# Tuning a nanobody against a Clp protease ATP-binding subunit

Target sequence: MKTVLIIKGLRQKYEAHHDVRYTNKAIQAAVDLSVKYITDRHLPDKAIDVIDEAGAKTRLIAPSKRKKTINVSDIESVVAKIARIPEKNGF

Starting nanobody (VHH): QVQLQESGGGLVQAGGSLRLSCAASGSISGAAYVGWYRQAPGKLRELVAAILDNGTTAYADSVKGRFTISRDNAKNTVYLQMNSLKAEDTAVYYCNALYFPGGRFSWYWGQGTQVTVSS

Backbone model:
């Protein structure tokens, strides 16, 4: 639980930097899913990197179409990418 | 381009104390997060203690009550006071920092300092 406390302490800086908001559930998901699926890195760094990446993705979208709220599904997408979870290209 | 340098490691008897220092070449007050980590042979690095620029601290359960992280902005240094050391605390200790200078997010790592606790 201490990792969530760290990430909550950094939340405003990431929100200001990326011009987004994170839901509380998204913050918790970044911790929980990085623990479960990103096994070659350590907390809190991996959860912080997930938060940063999720916010950064919005900068690739035109400002008029850019979502302002990062939710659990956004976190899931980032974790899947970082963990290199194959979509349907398994052997 | 901040450089971090750990110092204060060494050989100490079980039950003893050490204070590690993480000195920054830039202003440590610009670091939103400073963490102390350790890595024993064959293991991944694990967080030991962290301090945020708002003063929030966090500790691994294995060191809570024995280790204290503190920040001295005037000296550009973050300290890890390690008391009641055990053999299990033997590891290379690293500091890292997350900087938000002018809206840039950058992780910086030190090179590590060895702590060896003998019985």

The target was a segment of the ATP-dependent Clp protease ATP-binding subunit from Gammaproteobacteria. Its binding site was mostly helical, taking in Ile6, Leu10, Lys13, Tyr14 and His17 in one stretch, and Pro44, Asp45, Ile48 and Asp49 in another, beside loop residue His42.

All structures and binding outcomes here were computed, and none was measured. Numbering is sequential along each chain, with no antibody scheme. Mutations always refer to the nanobody, and "the parent" means the best design going into a round.

## Round 1

The mutations were p.Ala32Leu and p.Tyr33Ile in CDR1, and p.Gly103Gln in CDR3. Ala32 had touched target Lys13, Tyr33 had rested on target Ile6, Leu10 and Pro44, and the Gly103 backbone had hydrogen-bonded to target His17.

This variant was predicted to bind far less tightly than the parent and was dropped. It could not be placed reliably on the target. Losing the broad Tyr33 ring or glycine's flexibility could have hurt, but the mutations were not separated.

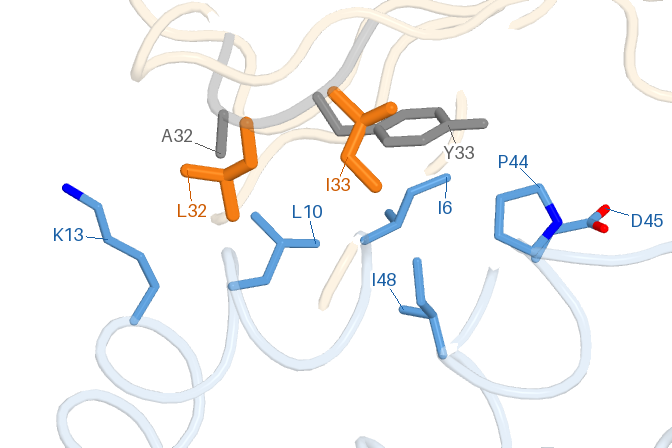
Mutations p.Tyr33Ile and p.Ala32Leu near target Ile6, Leu10, Lys13 and Pro44, with old side chains gray, new ones orange and target residues blue. These views use one predicted model apiece and draw its polar contacts as dashes; some don't hold up in repeat predictions, and the text doesn't count them.

## Round 2

The binder received p.Tyr33Phe and p.Phe100Tyr. Tyr33 had covered target Ile6, Leu10 and Pro44, while CDR3's Phe100 had lain against target Lys13 and Tyr14.

The prediction was no net effect on binding, so the parent stayed. Phe33 kept target Ile6 and Pro44, and Tyr100 shifted to pack against and hydrogen-bond with target His17. The hydroxyl at 33 looked dispensable, although the two effects may have cancelled.

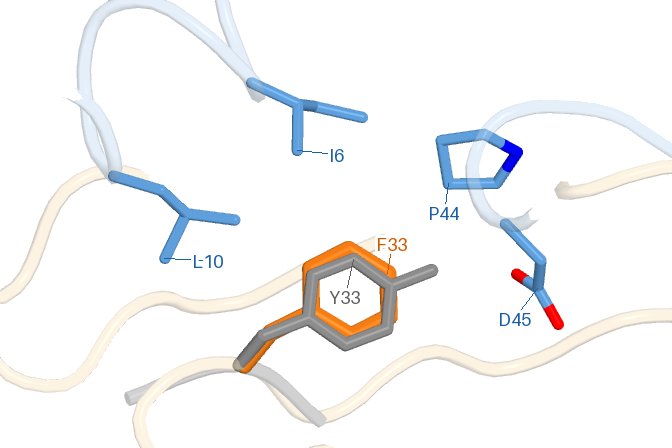
Mutation p.Tyr33Phe beside target Ile6, Leu10, Pro44 and Asp45.

## Round 3

This round combined p.Leu52Asp and p.Tyr59His in CDR2 with p.Gly103Arg. Leu52 had sat against target Gly9 and Leu10, Tyr59 had no consistent partner, and Gly103 had its backbone bond to target His17.

Afterwards the complex showed severely impaired predicted binding, and the set was discarded. No trustworthy pose emerged. Burying aspartate against a nonpolar surface is costly, making it one plausible cause.

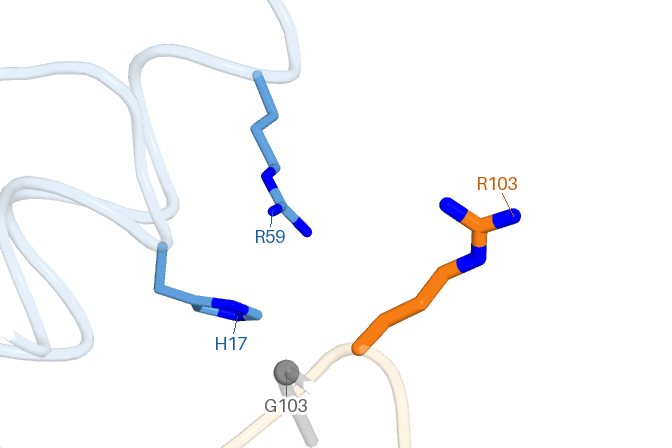
Mutation p.Gly103Arg, laid onto the parent's pose, with target His17 and Arg59.

## Round 4

Next came p.Tyr59Ile and p.Phe105Ile. Tyr59 had made no lasting contact, and CDR3's Phe105 had packed against target Tyr14 and His17.

The variant was expected to bind about as tightly as the parent, which was retained. Ile59 found no partner and Ile105 kept both contacts, though binder Asn96 lost its hydrogen bond to target Asp45. Here a branched hydrophobe apparently could stand in for the ring.

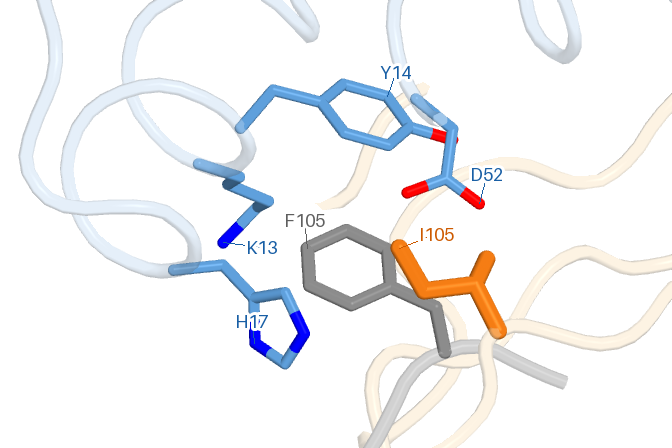
Mutation p.Phe105Ile among target Lys13, Tyr14, His17 and Asp52.

## Round 5

The binder was changed by p.Ala32Leu and p.Phe100Leu. Ala32 had contacted target Lys13, and Phe100 had contacted both that lysine and target Tyr14.

What followed was a predicted enhancement of binding, and this became the parent. Leu32 stayed on target Lys13, while Leu100 moved to target His17. The larger residue at 32 may have covered more of lysine's hydrocarbon stem, but either mutation could have supplied the gain. Leu32 alone now looked an unlikely explanation for round 1.

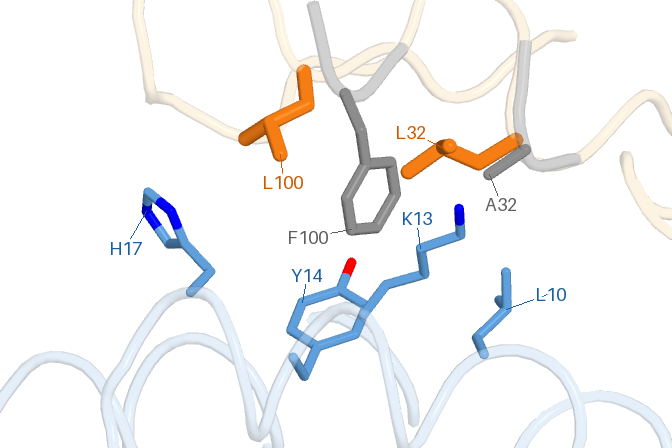
Mutations p.Ala32Leu and p.Phe100Leu with target Leu10, Lys13, Tyr14 and His17.

## Round 6

The sole mutation was p.Tyr33Val, at the residue spanning target Ile6, Leu10 and Pro44.

With it, modelled binding fell sharply, and Tyr33 was kept. Val33 only grazed target Ile6 and Leu10. Some contacts appeared elsewhere, but binder Leu47, Leu98 and Phe105 lost target Pro44, Tyr14 and His17, respectively. Valine was probably too short to fill a space that either aromatic ring had reached across.

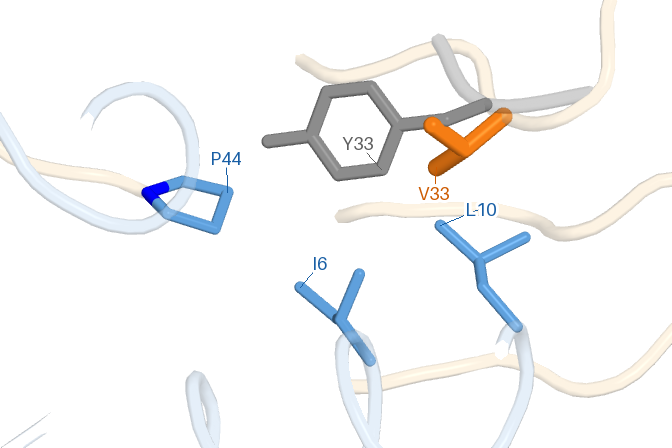
Mutation p.Tyr33Val facing target Ile6, Leu10 and Pro44.

## Round 7

Here p.Tyr59His joined p.Leu98Ile and p.Trp107Phe, both in CDR3. Tyr59 had no regular partner, Leu98 had touched target Tyr14, and Trp107 had packed on target Asp45 and Ile48 while hydrogen-bonding to target Asp49.

This variant was computed to bind much more weakly than the parent and was set aside. Its placement was too uncertain to read contacts from. Phenylalanine lacks tryptophan's hydrogen-bond donor, which may have contributed.

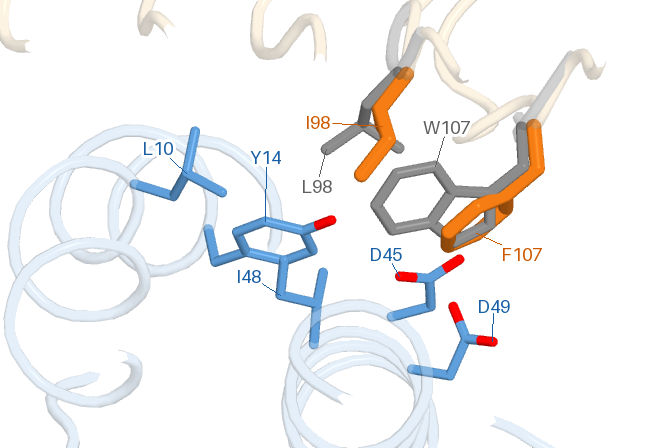
Mutations p.Trp107Phe and p.Leu98Ile, laid onto the parent's pose, with target Leu10, Tyr14, Asp45, Ile48 and Asp49.

## Round 8

The binder took p.Asn54Arg in CDR2, plus p.Asn96Arg and p.Phe105Leu in CDR3. Asn54 had brushed target Gly9, Asn96 had hydrogen-bonded to target Asp45, and Phe105 had contacted target Tyr14, His17 and Asp52.

The predicted result was a large impairment, leaving the parent in place. Arg54 skimmed target Gln12, Arg96 formed a salt bridge with target Asp45, and Leu105 lost target His17. Binder Tyr37 and Leu98 also came off target Pro44 and Tyr14, respectively. The new charge pair seemingly could not offset the disturbed packing.

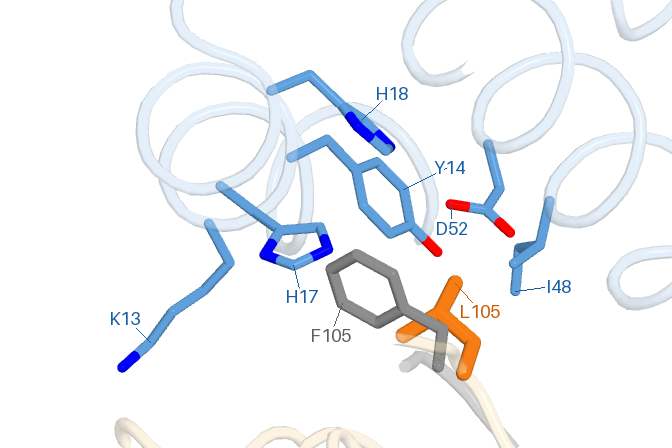
Mutation p.Phe105Leu near target Tyr14, His17, Ile48 and Asp52.

## Round 9

This round tested p.Thr56Met in CDR2. Thr56 had touched target Leu5 in the starting design but had no stable contact in the parent.

Following the mutation, the complex showed improved predicted binding, and Met56 was carried forward. It packed on target Leu5 and Ile6, and binder Asp61 gained a salt bridge to target Lys2. Methionine's long, flexible side chain probably reached nonpolar surface that threonine covered poorly.

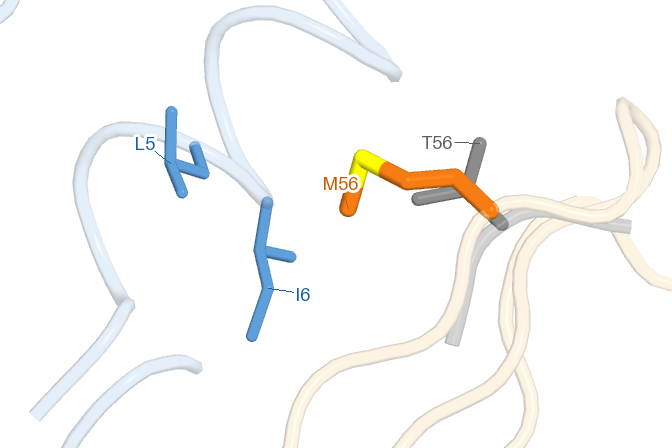
Mutation p.Thr56Met beside target Leu5 and Ile6.

## Round 10

The mutations were p.Leu52Phe, p.Tyr59Thr and p.Leu100His. Leu52 had packed on target Gly9 and Leu10, Tyr59 had grazed target Lys2, and Leu100 had leaned on target His17.

The variant's predicted binding was far weaker than the parent's, and it was dropped. No dependable binding geometry was found. A ring at 52 may have crowded the helix at target Gly9, though the other mutations remained suspects.

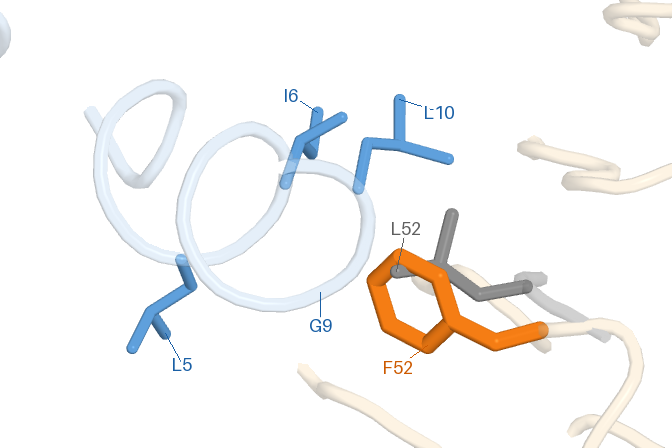
Mutation p.Leu52Phe against target Leu5, Ile6, Gly9 and Leu10.

## Round 11

The binder was altered by p.Ala58Val and p.Tyr59Gly in CDR2, and p.Arg104Ala in CDR3. Ala58 had touched target Ile6, Tyr59 had just reached target Lys2, and Arg104 had no persistent contact.

Predicted binding was enhanced, and all three entered the parent. Val58 packed on target Lys2 as well as Ile6, although binder Met56 lost that isoleucine. Gly59 and Ala104 only brushed target Lys2 and His17, respectively. Valine's extra bulk was a plausible contributor, but was never tested alone.

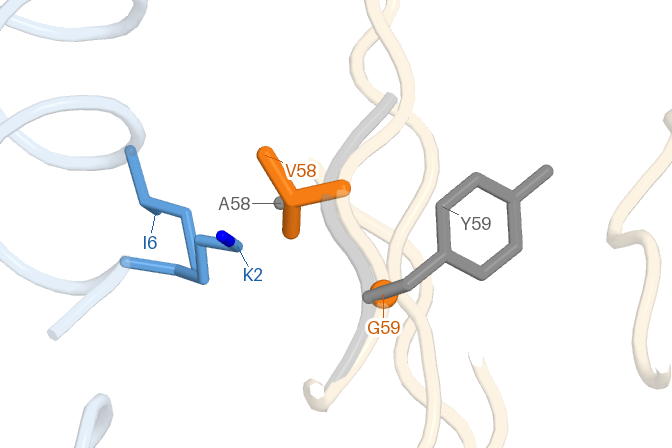
Mutations p.Ala58Val and p.Tyr59Gly near target Lys2 and Ile6.

## Round 12

Now p.Trp107Phe was tried by itself. Trp107 had lain on target Asp45 and Ile48, with a hydrogen bond to target Asp49.

The complex then showed greatly impaired computed binding, so tryptophan stayed. Phe107 kept the packing but lost the hydrogen bond. Binder Tyr37 lost target His42 and its bond to target Asp45, while binder Leu47 slid from target Pro44 to Lys2 and Ile6. The indole's size and NH probably helped anchor the whole framework face.

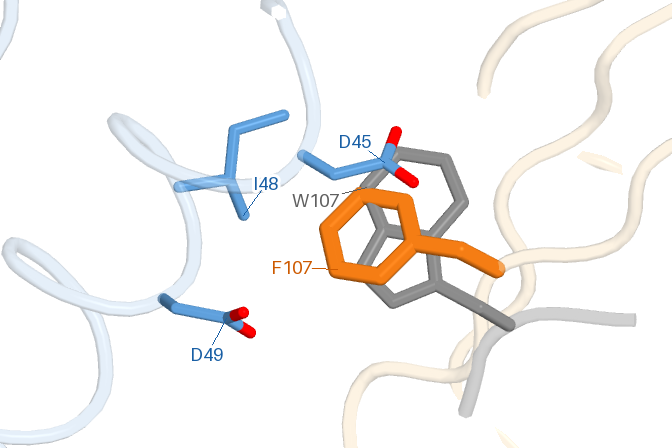
Mutation p.Trp107Phe with target Asp45, Ile48 and Asp49.

## Round 13

This round paired CDR2's p.Ala50Val and p.Asn54Ile with p.Leu100Asp. Ala50 and Asn54 had lightly touched target Ile6 and Gly9, respectively, and Leu100 had packed on target His17.

The variant was predicted to bind less tightly than the parent and was not kept. Val50 and Ile54 firmed up their contacts, but Asp100 hardly reached target His17. Despite some gains elsewhere, binder Tyr37 and Arg45 lost target His42, and binder Phe105 lost target Asp52. Added bulk in CDR2 may have tilted the nanobody, or aspartate may have suited position 100 poorly.

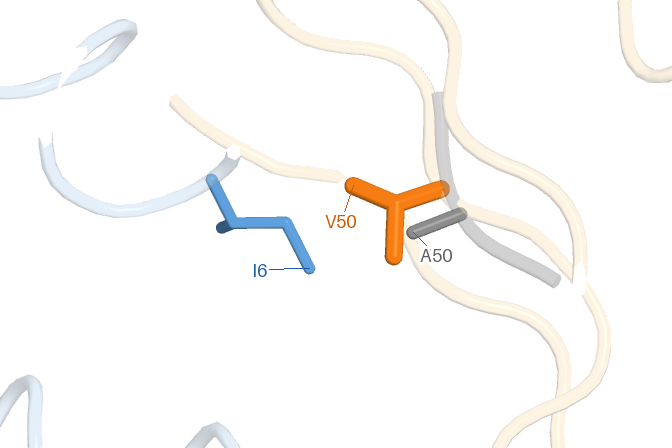
Mutation p.Ala50Val next to target Ile6.

## Round 14

The one change was p.Leu32Glu, where leucine had packed against target Lys13.

The consequence was a steep drop in predicted binding, and Leu32 remained. Glu32 kept the packing and added a salt bridge to that lysine, so the contacts did not explain the loss. Possibly stripping water from the carboxylate cost more than the bridge repaid, especially as binder Asp53 paired with the same lysine in the starting design.

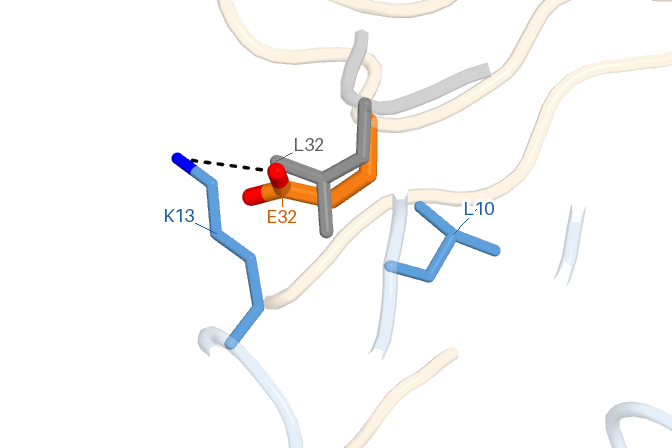
Mutation p.Leu32Glu near target Leu10 and Lys13.

## Round 15

The mutation was p.Pro101Leu in CDR3, where proline had made no sustained contact with the target.

After this change the complex showed improved modelled binding, and the variant became the parent. Leu101 had no lasting partner either, so contacts offered no explanation. Removing proline's backbone restraint may have let the loop settle better.

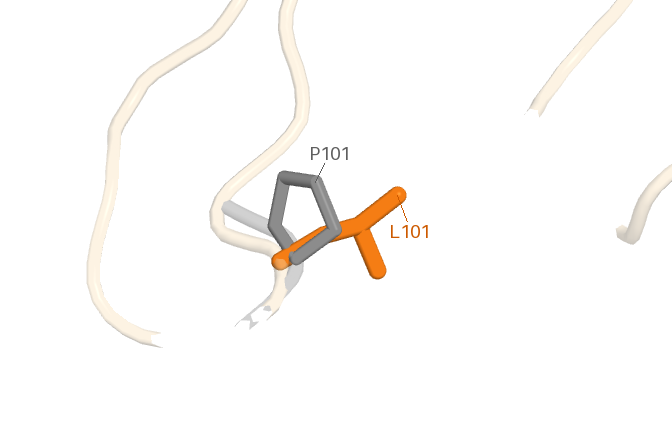
Mutation p.Pro101Leu, with no target residue close enough to draw.

## Round 16

This round introduced p.Leu52Gly and p.Leu98Gly. Leu52 had covered target Gly9 and Leu10, and Leu98 had covered target Leu10 and Tyr14.

The variant was expected to bind far more weakly than the parent and was discarded. It gave no credible pose. Removing both side chains probably left a hollow around target Leu10 and loosened both loops.

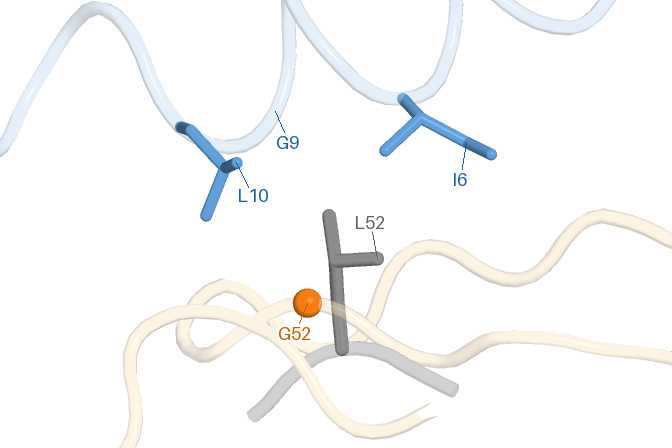
Mutation p.Leu52Gly opposite target Ile6, Gly9 and Leu10.

## Round 17

The binder received p.Phe105Leu alone. Phe105 had contacted target Lys13, Tyr14, His17 and Asp52.

A large impairment of binding was predicted, and the parent stood. Leu105 lost target Lys13, and binder Tyr37 and Trp109 both came off target His42. Isoleucine had been tolerated in round 4, alongside another mutation and in an earlier parent, so the trouble probably lay in leucine's shape or the changed surroundings.

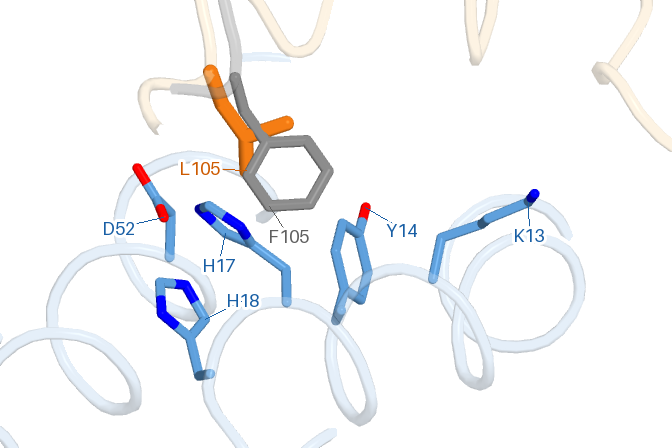
Mutation p.Phe105Leu among target Lys13, Tyr14, His17, His18 and Asp52.

## The best design

The round 15 variant finished best, with a confidently modelled interface and far better predicted binding than the start. It carried p.Ala32Leu, p.Thr56Met, p.Ala58Val, p.Tyr59Gly, p.Phe100Leu, p.Pro101Leu and p.Arg104Ala.

Final sequence: QVQLQESGGGLVQAGGSLRLSCAASGSISGALYVGWYRQAPGKLRELVAAILDNGMTVGADSVKGRFTISRDNAKNTVYLQMNSLKAEDTAVYYCNALYLLGGAFSWYWGQGTQVTVSS

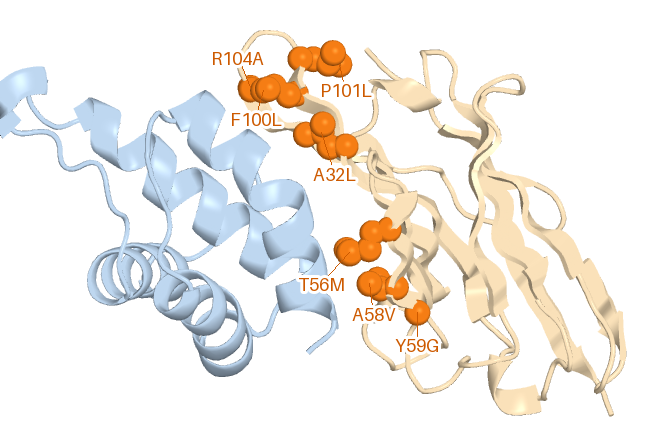
The whole final complex, with the target pale blue, the nanobody pale orange and side chains that differ from the start as orange spheres.

## What this target wants

The predictions favored nonpolar cover along the helix running from target Leu5 to His17. On the binder, that meant an aromatic ring at 33, methionine at 56 and phenylalanine at 105. Leucines at 32, 52, 98 and 100 and valine at 58 completed the surface, though most were changed only in combinations. Away from the contacts, leucine was preferred over proline at 101.

The favored polar anchor was binder Trp107, bonded to target Asp49. The best model also had binder Tyr37 and Asn96 bonded to target Asp45, the binder Gly103 backbone bonded to target His17, and binder Asp53 and Asp61 paired with target Lys13 and Lys2. Framework residues Tyr37, Arg45 and Trp109 held target His42, and several weaker variants lost part of that grip.

The predictions argued against valine at 33, leucine at 105, phenylalanine at 107 and glutamate at 32. More tentatively, they favored leaving binder Leu52, Leu98 and Gly103 alone. A new salt bridge was no guarantee of better predicted binding, whereas extending nonpolar contact while preserving the anchors tended to be rewarded.